Side-chain changes in a minibinder against a PadR domain

Target, the transcription regulator PadR N-terminal domain-containing protein from Bacillota: MNIQFKKGVLDLCVLALTAREDRYGYELAVAISSKFEVAVGSVYPLLNRLTLEGYFSTYLRESREGPPRKYYKLTALGQNHLEELILEWRSFTVSVDQLIKEGVEG

Starting design, a 93-residue minibinder: EPLEASLVFNKKKKEVIVDTNLDGITINVWRYVDGKWYKITVDGSSAEVTFDELPEEIYVKIYKAGSNIILGYADFVPDPDKEISEYDFDYYN

Here is the predicted structure of the unmutated complex.
Amino acid sequence: MNIQFKKGVLDLCVLALTAREDRYGYELAVAISSKFEVAVGSVYPLLNRLTLEGYFSTYLRESREGPPRKYYKLTALGQNHLEELILEWRSFTVSVDQLIKEGVEG
Amino acid sequence: EPLEASLVFNKKKKEVIVDTNLDGITINVWRYVDGKWYKITVDGSSAEVTFDELPEEIYVKIYKAGSNIILGYADFVPDPDKEISEYDFDYYN
Repeated sequence: MNIQFKKGVLDLCVLALTAREDRYGYELAVAISSKFEVAVGSVYPLLNRLTLEGYFSTYLRESREGPPRKYYKLTALGQNHLEELILEWRSFTVSVDQLIKEGVEG
Repeated sequence: EPLEASLVFNKKKKEVIVDTNLDGITINVWRYVDGKWYKITVDGSSAEVTFDELPEEIYVKIYKAGSNIILGYADFVPDPDKEISEYDFDYYN
């Protein structure tokens, strides 16, 4: 599997998971790892990069038991980027499906 | 004086080492193991914490001693492919 292709898809997924609800790092990491062959710990650098790029803001939330958790909130820039990535993904999958059909059926 | 800190995890030793440039601080090391939270609190400029088992999640909080004023925060999951790894803190104030 192409590592760059895989990383671009993970950006989309992580941004999408925060679109309706702020989420904390481990929660995002487990969600990604449950669907893809990526280590949970490898998701944290991705979250940090997206934050540095301005797509997330972060805040700490105290909990009754356990440590404070760092939550990721989609920024306006992040929402716009997510929308762009969704459109690109849908166009990409249509093109791939078309070529698969052409090669298999043609 | 702004907090400067380093965090090193040793998988083989199951050990977290936190070093800082400050006195008068408290370091909390949290970890999640088998559905339970464990916390160790160290007063001082550094902490060396050894675990019985590899944690699933690790969190480090640094704050001014005797207060709720947070100075630094780090969270990570130990890297399964590295014996020694370093992690960055988020700094506050």

The target site combines a helical patch (Y26, V40, G41, Y44), a loop (E65 to P68) and strand residues L60, R69 and K70. The binder meets it with several strands and nearby loops. Nothing here is measured: all structures and outcomes are computed predictions. Each trial changes the running best, initially the starting design.

Q: In trial 1, what does E57F/D90E do?

A: Predicted affinity decreases sharply. Binder E57, on strand 6, lies against target Y26 and forms a salt bridge with target R69, while binder loop residue D90 pairs with target K70. The variant cannot be placed reliably. Losing the charge at 57 may matter, but the trial does not separate the changes.

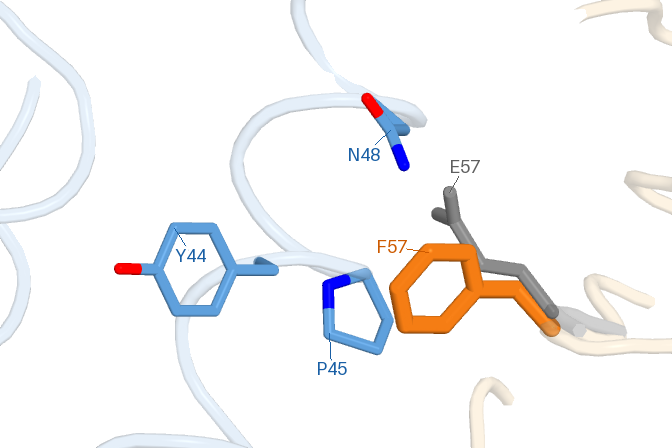
E57F with target Y44, P45 and N48, the old binder overlaid on the new pose (old side chain gray, new orange, target residues blue). Dashes in these pictures mark polar contacts in a single prediction; the text follows the consensus of the predictions, so the two can differ.

Q: What happens with D75L in trial 2?

A: There is a large decrease in predicted affinity. Binder D75, on strand 7, rests against target Y44, and with leucine no dependable binding arrangement emerges. This spot may prefer a small polar side chain.

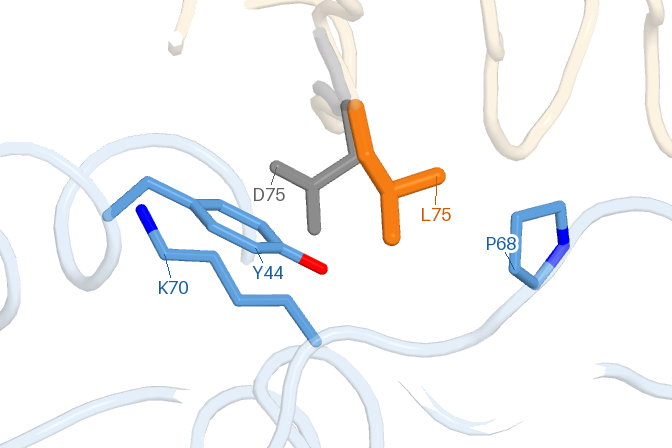
D75L with target Y44, P68 and K70.

Q: How does I70W/Y73D fare in trial 3?

A: Predicted affinity decreases steeply. Binder loop residue I70 only grazes target L60, whereas Y73, on strand 7, contacts target L60, P68 and K70 and hydrogen-bonds to the P68 backbone. The variant's placement is uncertain, and either the lost ring or the added tryptophan could be responsible.

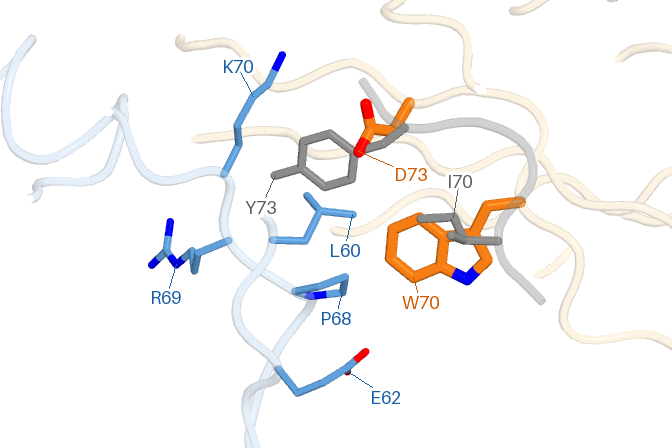
I70W/Y73D with target L60, E62, P68, R69 and K70.

Q: What follows from Y32R in trial 4?

A: Predicted affinity increases, making this the running best. Binder Y32, on strand 3, has no steady target contact. Arginine lies against target Y26 and hydrogen-bonds to it, plausibly because it is longer and more flexible. Binder Y73 also gains a hydrogen bond to the backbone of target K70.

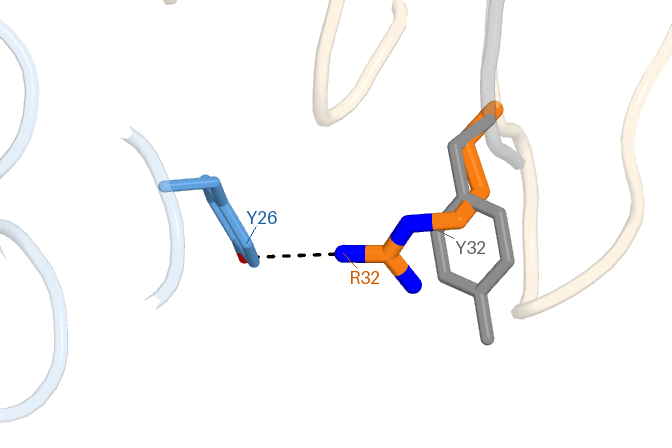
Y32R with target Y26.

Q: What does I40T do in trial 5?

A: It leaves predicted affinity about the same and is not kept. Neither isoleucine nor the smaller, polar threonine makes lasting contact with the target from this position on binder strand 4.

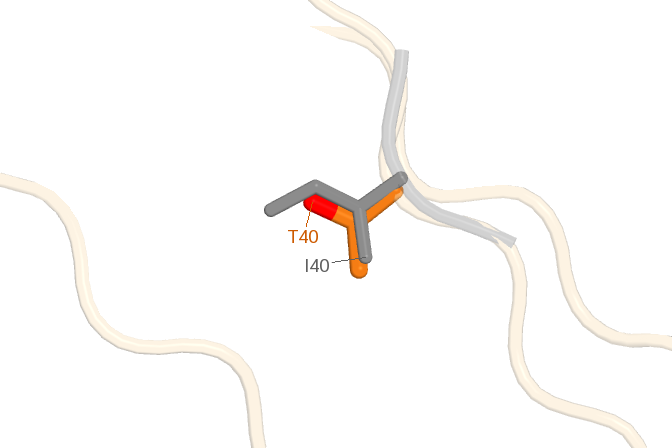
I40T, with no target residue near enough to draw.

Q: Trial 6 makes Y92R; what is the effect?

A: A large decrease in predicted affinity follows. Binder loop residue Y92 sits against target L60, and the arginine variant has no trustworthy pose. A charged group is probably a poor partner for that leucine.

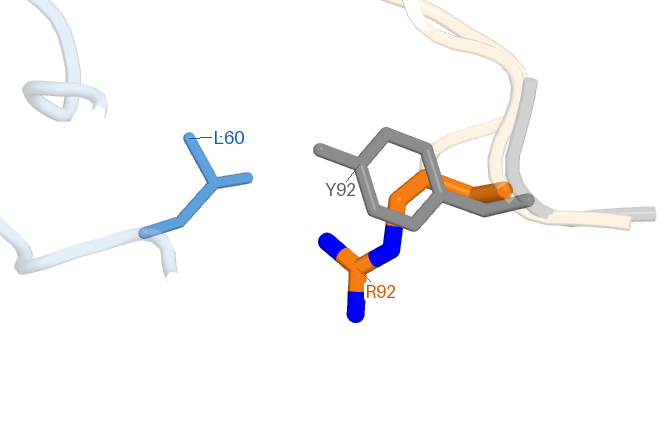
Y92R with target L60.

Q: What about Y92V in trial 7?

A: Predicted affinity again decreases greatly, and the binder's position becomes uncertain. Valine is nonpolar but short, so in this design it may be unable to replace tyrosine against target L60.

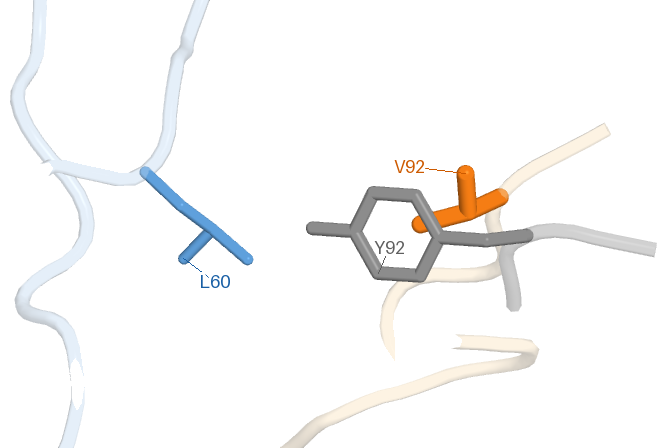
Y92V with target L60.

Q: How does E57L fare in trial 8?

A: It brings a steep decrease in predicted affinity. In the running best, binder E57 touches target Y26, though its earlier salt bridge is not seen. Leucine gives no reliable complex. Alongside trial 1, this suggests that an acidic side chain suits the surroundings of target R69 better than a hydrophobic one.

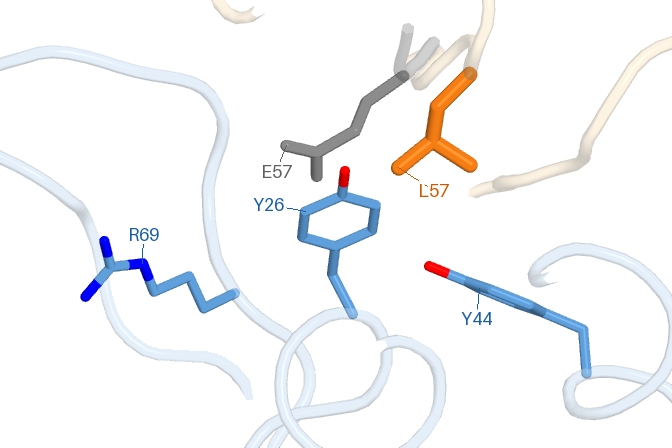
E57L with target Y26, Y44 and R69.

Q: What happens with Y59V in trial 9?

A: Predicted affinity increases, and Y59V joins Y32R in the running best. Binder Y59, on strand 6, contacts target P67 and R69, while valine keeps only P67. Binder R32 also ends up near the similarly charged target R69. These contacts do not explain the gain.

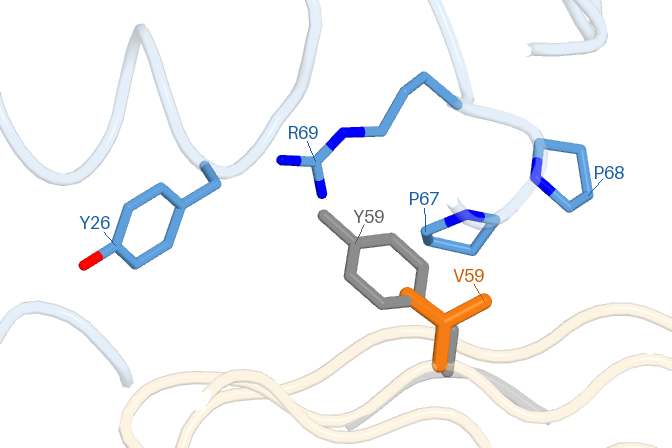
Y59V with target Y26, P67, P68 and R69.

Q: In trial 10, what does I40T/K61V do?

A: The pair increases predicted affinity, and both changes are carried forward. Binder K61, on strand 6, touches target P68 and at this stage forms a salt bridge with target E62. Valine gives up the bridge but stays against P68, where a compact nonpolar group may suit the proline ring. K61V is the likelier cause, since T40 makes no steady contact and I40T alone is neutral in trial 5.

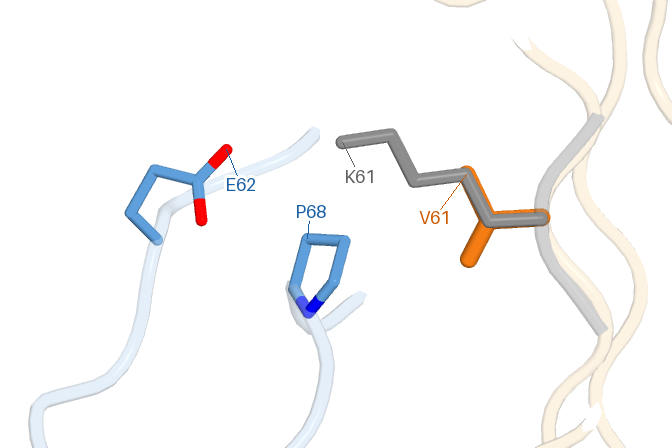
K61V with target E62 and P68.

Q: What follows from W37I in trial 11?

A: Predicted affinity holds roughly steady, so the running best stands. Binder W37, on strand 4, spans target G66, P67 and R69, while isoleucine reaches only P67. Binder R32 loses its hydrogen bond to target Y26, but binder I70 gains contact with target P68, which may compensate.

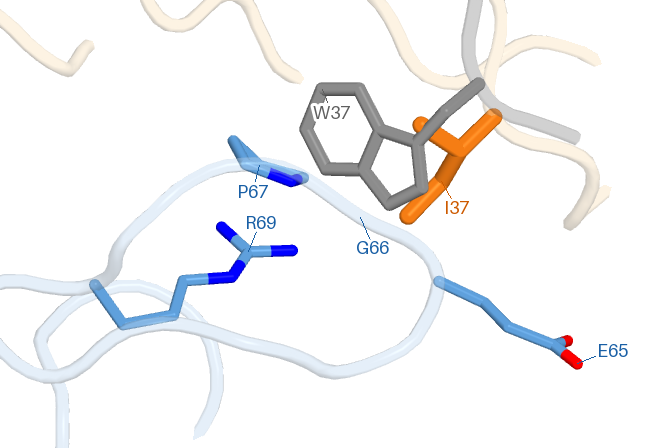
W37I with target E65, G66, P67 and R69.

Q: How does R32F/D90E fare in trial 12?

A: Predicted affinity decreases, and neither change is kept. Binder F32 loses the hydrogen bond and packing that arginine has with target Y26, while binder E90 preserves the salt bridge to target K70. The contacts point toward R32F, although neither change is tested alone.

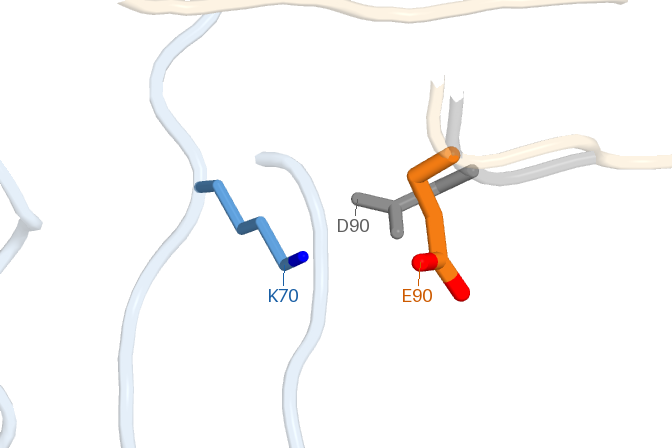
D90E with target K70.

Q: Trial 13 makes W30M; what is the effect?

A: Predicted affinity is essentially unchanged, and W30 stays. From binder strand 3, methionine covers target G66 and P67 as tryptophan does, suggesting that nonpolar surface is enough here. Binder W37 loses its contact with target R69.

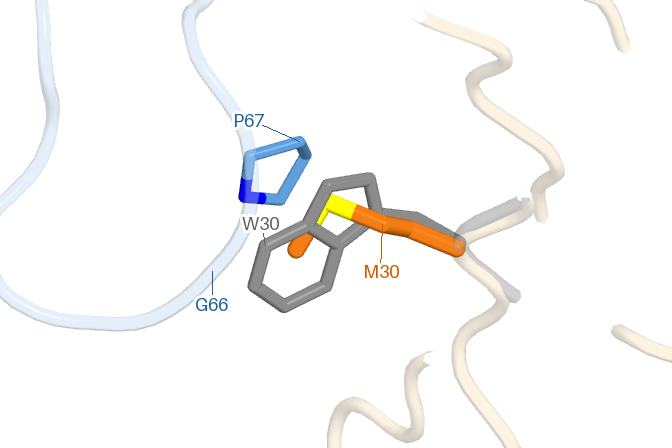
W30M with target G66 and P67.

Q: What happens with P2N/V59Y in trial 14?

A: Predicted affinity hardly moves, and the running best remains. Binder loop position 2 has no steady target contact either way. The restored Y59 touches target R69 as well as P67, and binder W37 reaches target E65. Binder R32 no longer rests on target Y26 or sits near R69, and binder E57 loses its salt bridge to R69. These shifts may cancel, and valine's earlier advantage may depend on the other residues present.

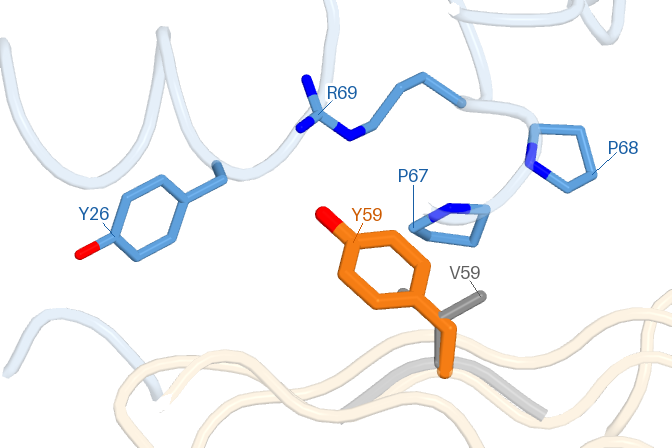
V59Y with target Y26, P67, P68 and R69.

Q: What does Y92I do in trial 15?

A: Predicted affinity stays about level, and Y92 is retained. Isoleucine only brushes target L60, where tyrosine sits against it. Being nonpolar and larger than valine may help, but the running best has also changed since trials 6 and 7 and may be more tolerant.

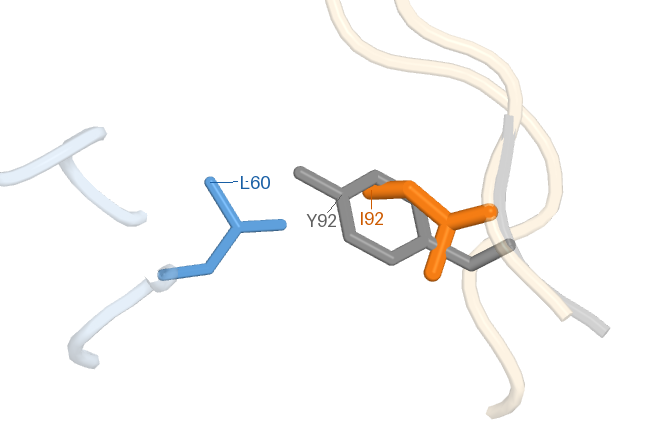
Y92I with target L60.

Q: How does V33E fare in trial 16?

A: There is no appreciable shift in predicted affinity, and the change is left out. Neither side chain engages the target steadily from this position on binder strand 3, so the new charge has no evident partner there.

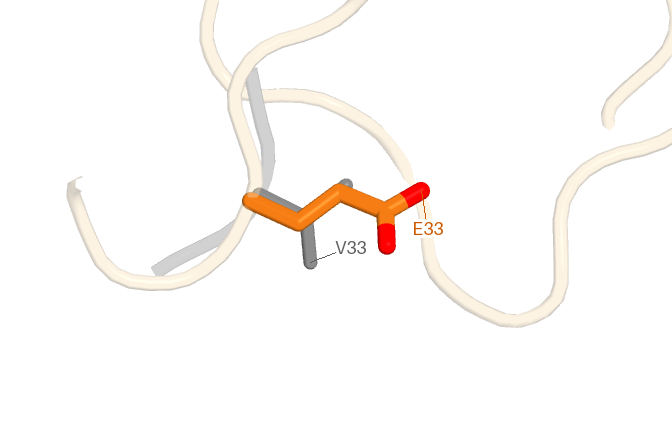
V33E, with no target residue near enough to draw.

Q: What follows from E56R in trial 17?

A: Predicted affinity remains much the same, so E56 stays. On binder strand 6, glutamate just grazes target Y26, whereas arginine hydrogen-bonds to it. Binder R32 meanwhile loses its hydrogen bond and packing with Y26, so one arginine appears to stand in for the other.

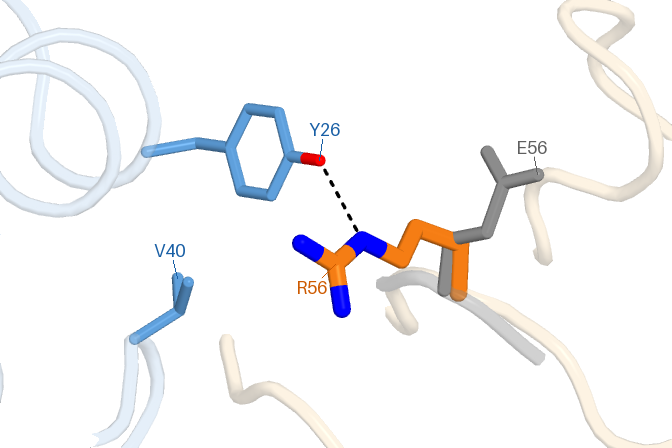
E56R with target Y26 and V40.

The best design overall is Y32R/I40T/Y59V/K61V, from trial 10. It has a confidently modelled interface and a large increase in predicted affinity over the start.

Its sequence: EPLEASLVFNKKKKEVIVDTNLDGITINVWRRVDGKWYKTTVDGSSAEVTFDELPEEIVVVIYKAGSNIILGYADFVPDPDKEISEYDFDYYN

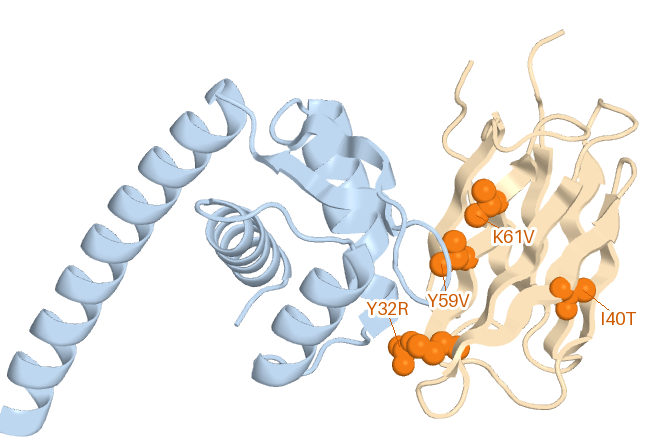
The whole final complex, target pale blue and binder pale orange, with side chains that differ from the start as orange spheres.

Against this target, the predictions favor nonpolar cover for the target loop from G66 to P68. Binder W30, W37, V59 and V61 provide it, with methionine tolerated at 30, isoleucine at 37 and tyrosine at 59. Binder Y73 contacts target L60 and P68 to K70 and hydrogen-bonds to the backbone. Binder V77 meets the helical patch and P80 meets target A39, though neither is varied.

Around these contacts, the predictions favor polar partners: an arginine at binder 32 reaching target Y26, E57 by target R69, D75 against target Y44, and an acid at 90 for target K70. Beside target L60, binder 92 takes tyrosine or, in the final design, isoleucine. The predictions argue against hydrophobic replacements at binder 57 and 75, arginine or valine at 92, and the pairs I70W/Y73D and R32F/D90E.